Side-chain replacements in an antibody Fv against a bacterial NO VEIN C-terminal domain protein

The target is a bacterial Protein NO VEIN C-terminal domain-containing protein, possibly just one domain of it: MLLTAEKSECEKNQKIIVSRDKGSSCQHRAINDKGQSDVRQYQLDGKLVVDETCCDYLVLNDSTKSAYFIELKGSDIRTAVSQLEVTERRFRAELKGYAMFYRIIAKKMRTHELKSNTVRKFQDKYGAKLQYATEKMEERI

The starting Fv is: VH: QVQLQESGPGLVKPSQTLSLTCSFSGFSLSISNIDAGWIRQPSGKGLEWLAYINFKKKTDYNPSLKSRLTISKDTSKNQVSLKITSVTAADTAVYFCARDHKFFFDYWGQGTLVTVSS VL: DIQMTQSTSSLSASVGDRVTITCRASQRIFSDVAWYQQKPGKAVKLLIYYGYALQSGVPSRFSGSGSGTDYTLTISSLQQEDFATYFCQQSYSKVWTFGQGTKLEIK

Backbone model:
């Protein structure tokens, strides 16, 4: 089991959980209002998960049973979704009963890329659970 | 309990290379893949960030000193090191190492004074 | 580079006082701000991160606030052990910078 409390990188009731690389404008901010929920954060790529493709961060709200798979990308959209899918499959058993949400934050979002058959396929599969943002995404979790 | 301890030469002559070492205890750099940095403080002055090294050994430097700085990590020795080449009197300061937690320094060493003097 | 300015270099106060220390960034930094406490002969201590999140083990009399370019550290009831120098720091940009410090002295 990789997703243990002692490996979490945030405090249990942390009010703001920020996922980002140093100096990057791309970040995800998870808001835990008044610290009321039990939360966890994991930096996956190259830290918790070694030698495998995975997304950058995983943020959990254990009180609502919600999992947020976060990609902070400098690569194309197809690669980002592939990394999210591999990551979800890897942790599916540990996160049984969790609702899965997918977040892609990129420095730039190209219109033709967003309208591609590849993106249409992903939107058909994930619906509202997959969201994109340019540079910053902030959400209540 | 996490602790950091700086080790340095105390006195360095101008034009020489200043070498500093930070030893970590209470956790392992090889297991935890911890980020770290170096900060300095000249006497009676503010803090100046010098260098950063992440869990993958990617480095980043204050551009005002970038050509003279080298940060490195030795996970087998549980150490992070800093070198500053071609030192001058302006490099006289207390030098701190610190552990990085999501781009803020959550644990600091007590600092080591380095004096650059002929 | 983003300049962090602490306009007050020294502040006198008494035990029990409410103290505020301010920090201004030269551009908006989206609350990527930390506050540190420095005492002579001791390791620097992180108090507040991300503008207002209290570090584990820090007394609740410390709080942070602010947004945009303006950030504040507040000590609600000053204690003897709080006389120290306080620094803000931004981590929003690639080059991390500190404020000049505010020394909190006994009145």
């Amino acid at each position: 089991m990789l997703l243990t409390a002692e490996k979490s990188e945030c405090e249990k009731n942390q009010k703001i959980i920020v996922s980002r690389d140093k100096g990057s404008s791309c970040q995800h901010r998870a808001i835990n209002d008044k610290g009321q929920s039990d939360v966890r954060q994991y930096q996956l790529d190259g830290k918790l998960v070694v030698d495998e493709t995975c997304c950058d961060y995983l943020v959990l709200n254990d009180s609502t049973k919600s999992a947020y798979f976060i990609e902070l990308k400098g690569s194309d959209i197809r690669t980002a979704v592939s990394q999210l899918e591999v990551t979800e499959r890897r942790f599916r058993a540990e996160l049984k009963g969790y609702a899965m949400f997918y977040r892609i934050i990129a420095k730039k979002m190209r219109t033709h890329e967003l309208k591609s058959n590849t993106v249409r396929k992903f939107q058909d599969k994930y619906g509202a659970k997959l969201q994109y943002a340019t540079e910053k995404m902030e959400e209540r979790i | 309990q996490v602790q950091l301890q700086e080790s340095g030469p105390g006195l360095v002559k101008p034009s020489q290379t200043l070498s500093l070492t930070c030893s970590f205890s209470g956790f392992s750099l090889s297991i935890s893949n911890i980020d770290a940095g170096w900060i300095r403080q000249p006497s009676g002055k503010g803090l100046e960030w010098l260098a950063y090294i992440n869990f993958k050994k990617k480095t980043d430097y204050n551009p005002s000193l970038k050509s003279r700085l080298t940060i490195s990590k030795d996970t087998s020795k549980n150490q992070v090191s800093l070198k500053i080449t071609s030192v001058t009197a302006a490099d006289t300061a207390v030098y701190f190492c610190a552990r990085d937690h999501k781009f803020f320094f959550d644990y600091w060493g007590q600092g080591t004074l380095v004096t650059v003097s002929s | 580079d983003i300049q962090m300015t602490q306009s007050t270099s020294s502040l006198s106060a008494s035990v029990g006082d409410r103290v505020t220390i301010t920090c201004r960034a030269s551009q908006r930094i989206f609350s990527d701000v930390a506050w540190y406490q420095q005492k002579p002969g001791k390791a620097v201590k992180l108090l507040i991160y991300y503008g207002y999140a209290l570090q584990s083990g820090v007394p609740s009399r410390f709080s942070g606030s602010g947004s945009g370019t303006d950030y504040t550290l507040t000590i609600s009831s000053l204690q003897q052990e709080d006389f120290a120098t306080y620094f803000c720091q931004q981590s929003y940009s690639k080059v991390w910078t500190f404020g000049q410090g505010t020394k909190l002295e006994i009145k």

The site combines target strands (Ile16, Val18, Gln27, Arg29, Ile31, Gln41, Gln43, Tyr57, Lys136) with loops rich in charged and polar residues (Glu9, Glu11, Gln14, Lys15, Arg20, Lys22, Gly23, Ser25, Gly46, Lys47). Nothing here is measured: structures and outcomes alike are computed.

Binder residues carry a VH or VL label, and numbering runs sequentially along each chain. Each mutant is built on and compared with the template, meaning the best design so far.

1. VH F55Y with VL S93G is flagged for a predicted loss of affinity. In the template, VH Phe55 lies against target Gln43, Gly46 and Lys47, while VL Ser93 just grazes target Gly23. The mutant cannot be placed reliably on the target, so there are no new contacts to read, and neither replacement can be blamed alone. Both are dropped.

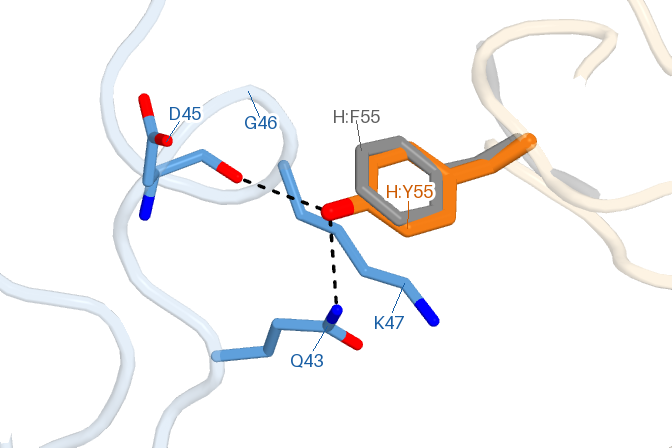
VH F55Y, with the old side chain in gray, the new one in orange, and target Gln43, Asp45, Gly46 and Lys47 in blue. In every panel, a dashed line is a polar contact in that particular model; the text follows the consensus of the predictions, so the two can differ.

2. VH H101K greatly improves predicted engagement of the target. The histidine hydrogen-bonds to the backbone of target Glu9, whereas the lysine only brushes Glu9, Cys10, Glu11 and Gln14. Hydrogen bonds also appear from VH Lys102 to target Tyr57 and from the VL Tyr92 backbone to target Arg20. A flexible cation probably suits this acidic loop and may let nearby residues settle better. This mutant becomes the template.

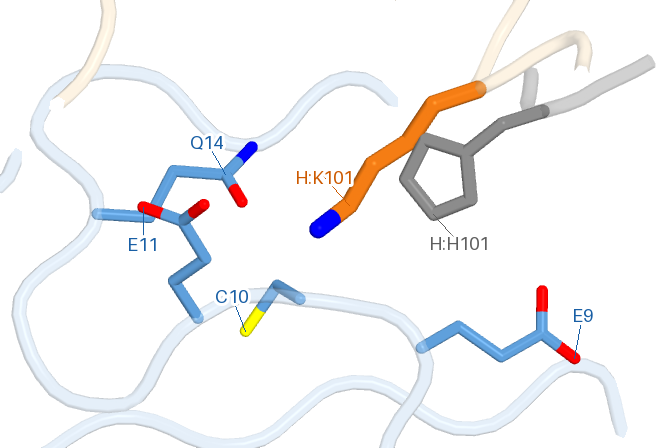
VH H101K beside target Glu9, Cys10, Glu11 and Gln14.

3. For VH F103G, computed binding is essentially unaltered. The phenylalanine rests on target Arg20, Asp21 and Lys22, and glycine keeps only a faint contact with Arg20. In exchange, VH Trp49 meets target Lys22. The VH Lys102 backbone and VL Ser91 side chain now hydrogen-bond to target Arg20, in place of the VL Ser91 and Tyr92 backbones. Gains and losses seem to cancel, and the template keeps its phenylalanine.

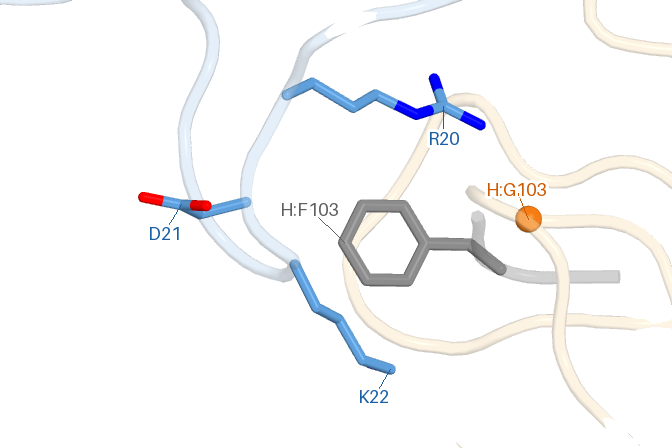
VH F103G beside target Arg20, Asp21 and Lys22.

4. With VL Y52F in place, the binder's hold is expected to stay about the same. Either ring sits against target Ile16, which suggests that the hydroxyl adds little to this hydrophobic contact. A contact between VH Asn33 and target Lys47 disappears at no evident cost. The template is unchanged.

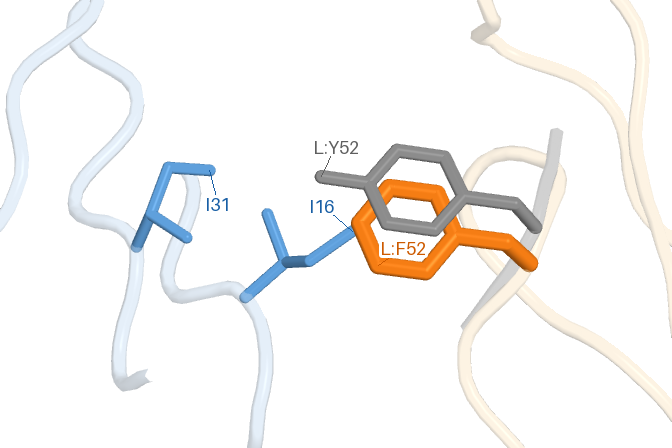
VL Y52F with target Ile16 and Ile31.

5. In the VL W96Y mutant, modelled binding is stronger than in the template. Tryptophan and tyrosine both lie against target Lys22, so the contacts do not explain the gain. The smaller ring may simply fit better beside the lysine's long side chain. The replacement is carried forward.

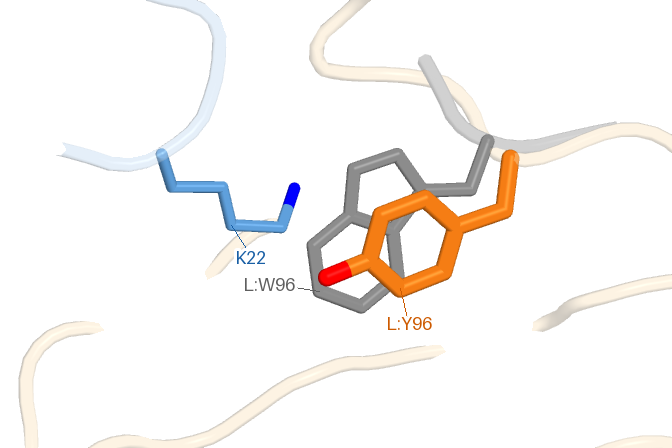
VL W96Y next to target Lys22.

6. VL Y50L is flagged for a large predicted loss of affinity. The tyrosine covers target Ile16 and Val18, a hydrophobic patch on a strand, and with leucine no dependable bound arrangement emerges. Leucine is hydrophobic too, so the patch probably needs the breadth and reach of a flat ring. The tyrosine stays.

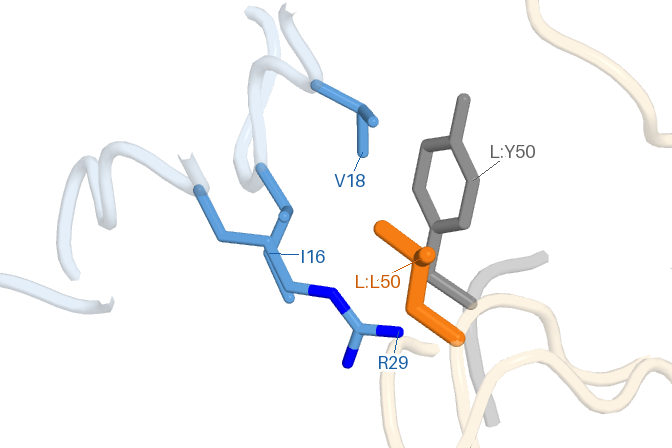
VL Y50L with target Ile16, Val18 and Arg29.

7. VH Y52W reduces predicted engagement relative to the template. Both rings press against target Lys22, and no change in contacts accounts for the loss. As at VL position 96, tyrosine does better than tryptophan beside this lysine, perhaps because space is limited. The replacement is discarded.

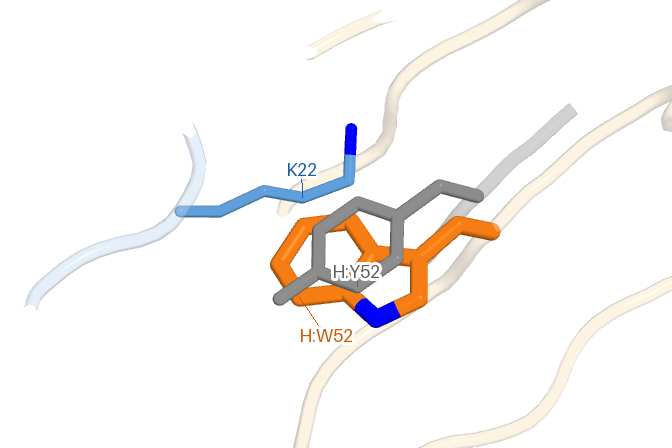
VH Y52W next to target Lys22.

8. Computed binding for VL S93L is weaker. The serine lightly touches target Arg20 and Gly23, while leucine keeps only the slight contact with Gly23. The larger, greasier side chain gains no packing, and it may sit poorly at this polar edge of the site. The serine is retained.

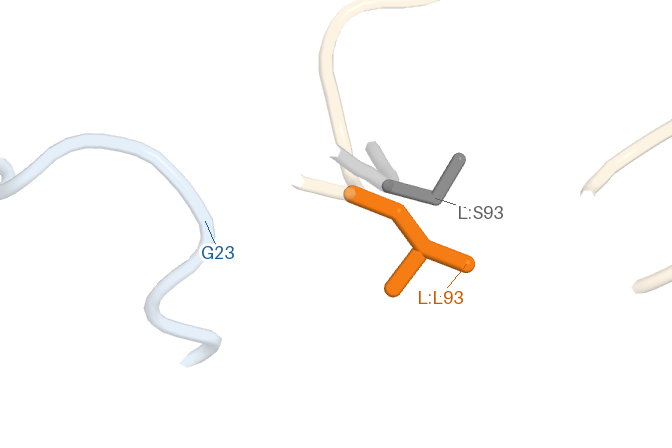
VL S93L near target Gly23.

9. With VL L54Y, the binder's hold is expected to loosen. Leucine hardly reaches target Lys15, whereas tyrosine packs against it, so the mutant fares worse despite the added contact. One possibility is that accommodating the ring disturbs the rest of CDR-L2, which lies over target Ile16 and Val18. The template stays as it is.

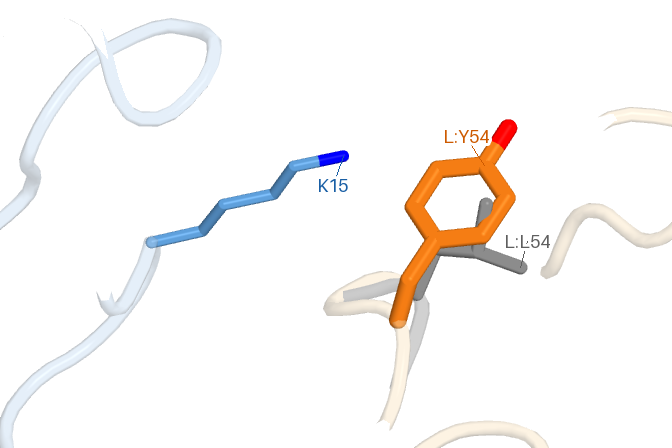
VL L54Y beside target Lys15.

10. In the mutant combining VH F105Y and VL L54N, predicted binding is stronger than in the template. Neither ring at VH position 105 makes a lasting target contact, and VL Asn54 only skims target Lys15, as the leucine does. The VL Phe30 backbone even loses a hydrogen bond to target Arg29. The contacts leave the gain unexplained, and it cannot be assigned to either replacement. Both enter the template.

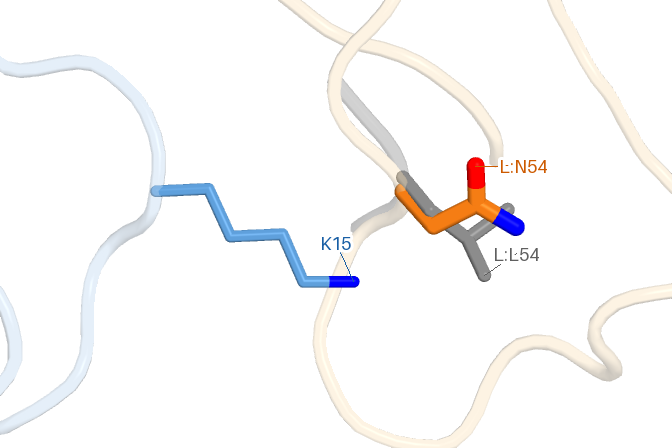
VL L54N beside target Lys15.

11. VH K102N is flagged for a steep drop in predicted affinity. The lysine lies along target Glu9 and Tyr57 and hydrogen-bonds to Gln43 and Tyr57. The asparagine mutant gives no trustworthy complex. A short, neutral amide presumably cannot span these partners or complement the charge of target Glu9. The lysine is kept.

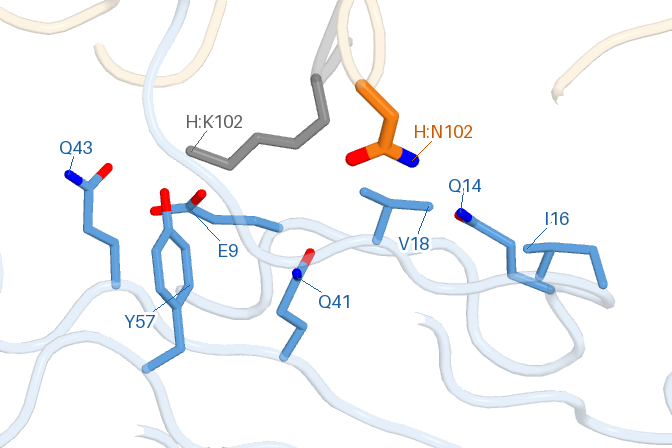
VH K102N among target residues including Glu9, Gln41, Gln43 and Tyr57.

12. VH F103E together with VL Y49H sharply reduces predicted engagement. In the template, VH Phe103 rests on target Arg20, Asp21 and Lys22, while the framework residue VL Tyr49 lies against target Gln14 and hydrogen-bonds to the Lys15 backbone. The mutant's position on the target is uncertain. Burying a carboxylate near target Asp21 could be costly, as could losing the tyrosine's reach, but the pair does not separate these effects. Neither replacement is kept.

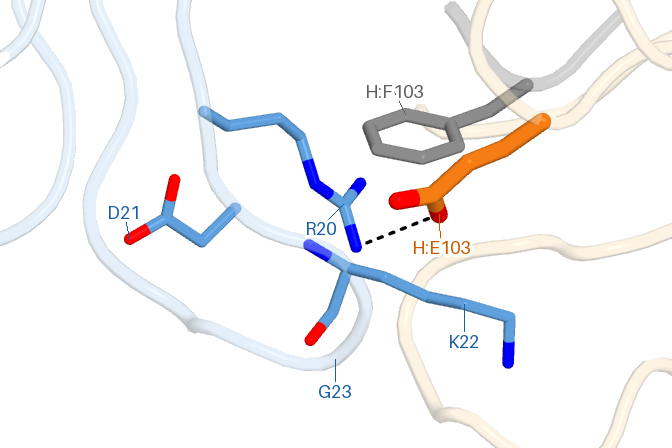
VH F103E with target Arg20, Asp21, Lys22 and Gly23.

13. With VH F55Y alone, modelled binding is about as strong as in the template. Tyrosine preserves the packing against target Gln43 and Lys47 and adds a hydrogen bond to Gln43, but gives up the contact with Gly46. This apparently even trade casts suspicion on VL S93G in mutant 1, although the template has changed since then. The phenylalanine remains.

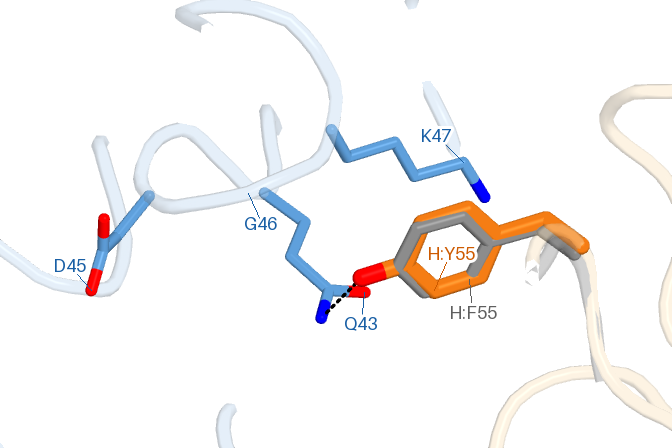
VH F55Y with target Gln43, Asp45, Gly46 and Lys47.

14. Computed binding for VH K101W is much weaker. In the current template, the lysine forms a salt bridge with target Glu11. Tryptophan swaps that for packing against target Gln14 and a hydrogen bond to the Glu9 backbone, while neighbouring VH Lys102 loses its hydrogen bonds to target Gln43 and Tyr57. An unfavorable approach of VH Asp106 to target Glu11 also goes, but this seemingly cannot offset the lost charge pair and the disturbed neighbour. The lysine stays.

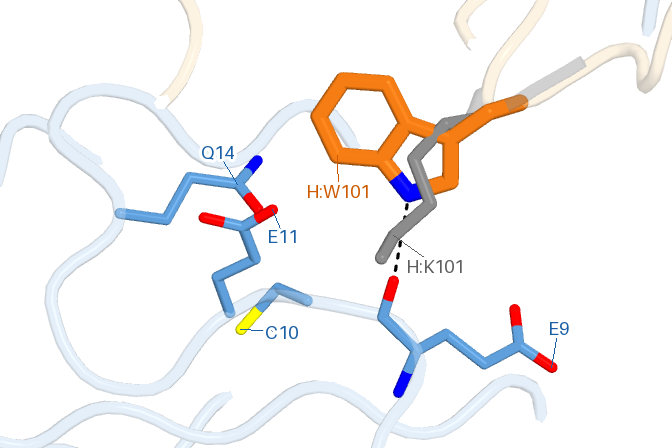
VH K101W beside target Glu9, Cys10, Glu11 and Gln14.

15. With VH F103G made on the current template, the binder's hold is expected to tighten. The ring's packing against target Arg20, Asp21 and Lys22 vanishes, and glycine makes no stable contact of its own. VH Lys102 gains packing against target Gln41 and loses its hydrogen bond to Tyr57, so glycine may let CDR-H3 reseat. The same replacement is neutral in mutant 3, before VL W96Y, VL L54N and VH F105Y, which suggests that its value depends on its surroundings. This time it is carried forward.

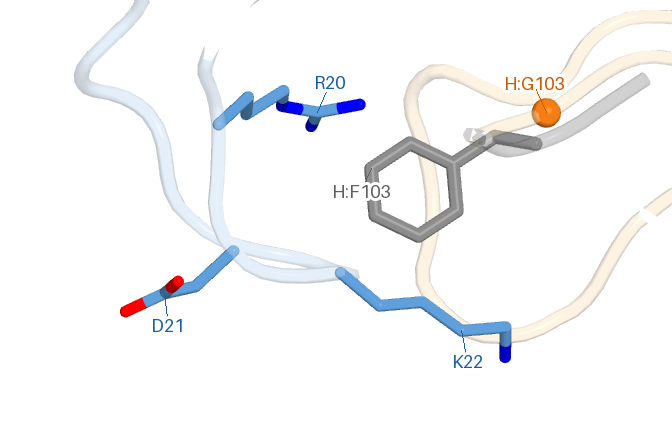
VH F103G with target Arg20, Asp21 and Lys22.

16. In the mutant carrying VH K57G and VL V33L, predicted binding is weaker than in the template. Neither position consistently touches the target, before or after. Elsewhere, VH Lys102 shifts its packing from target Gln41 to Tyr57, the VL Tyr50 backbone loses a hydrogen bond to target Arg29, and VH Asp106 is no longer close to target Glu11. The effect looks indirect, perhaps through loop shape, and cannot be pinned on one replacement. Both are dropped.

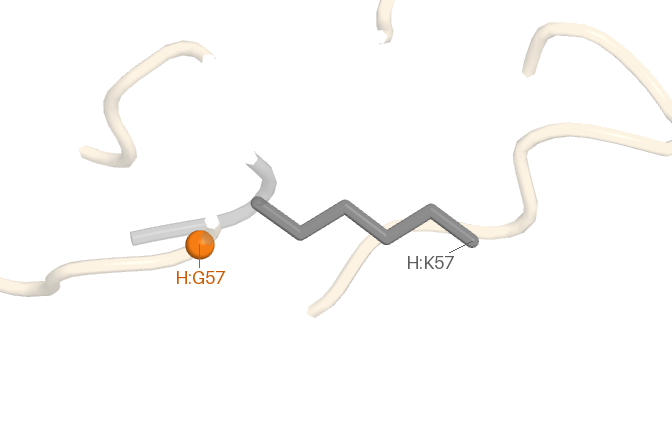
VH K57G, with no target residue close enough to be drawn.

17. VH R99S is flagged for a large predicted loss of affinity. The arginine only grazes target Glu11, and serine has no persistent contact. The surrounding changes match those in mutant 16, so they hardly explain the larger penalty. The arginine may support the base of CDR-H3, or supply positive charge where VH Asp106 approaches target Glu11. The replacement is not kept.

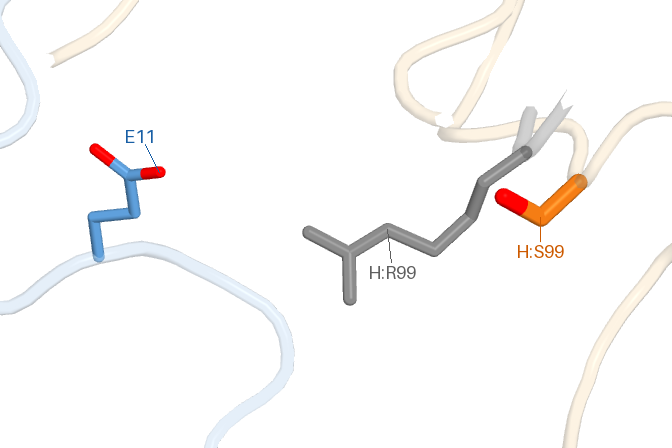
VH R99S near target Glu11.

The best design overall is mutant 15, which carries VH H101K, F103G and F105Y with VL L54N and W96Y. It is predicted to bind far better than the starting Fv, and its interface is modelled with confidence.

Its sequence is: VH: QVQLQESGPGLVKPSQTLSLTCSFSGFSLSISNIDAGWIRQPSGKGLEWLAYINFKKKTDYNPSLKSRLTISKDTSKNQVSLKITSVTAADTAVYFCARDKKGFYDYWGQGTLVTVSS VL: DIQMTQSTSSLSASVGDRVTITCRASQRIFSDVAWYQQKPGKAVKLLIYYGYANQSGVPSRFSGSGSGTDYTLTISSLQQEDFATYFCQQSYSKVYTFGQGTKLEIK

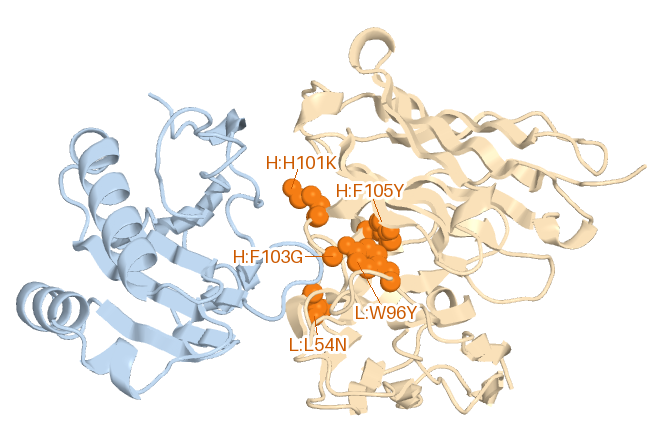
The whole final complex, with the target in pale blue, the binder in pale orange, and side chains that differ from the start as orange spheres.

So what does this target want? The predictions favor long, positively charged side chains in CDR-H3, facing the acidic loop. VH Lys101 pairs with target Glu11, VH Lys102 pairs with target Glu9 while reaching Gln41 and Gln43, and VH Arg99 matters despite little direct contact. Beside them, glycine is favored at VH position 103, at least with the other retained replacements present.

On the target's Ile16 and Val18 patch, the predictions favor aromatic rings: tyrosine at VL position 50, and tyrosine or phenylalanine at VL position 52. Either of those rings also serves at VH position 55, against target Gln43 and Lys47. Around target Lys22, tyrosine is preferred at both VH position 52 and VL position 96. The modelled interface also keeps salt bridges from VH Asp60 to target Lys22 and from VL Asp32 to target Arg20 and Arg29, though no mutant tests them. VH Tyr105 and VL Asn54 are supported only as a pair.

The predictions argue against removing the positive charges of CDR-H3, trading VL Tyr50 for leucine, putting tryptophan at either tyrosine flanking target Lys22, or combining VH F103E with VL Y49H. They also disfavor extra bulk at VL positions 54 and 93, and they suggest caution with residues that never touch the target, since replacing those can still shift the interface.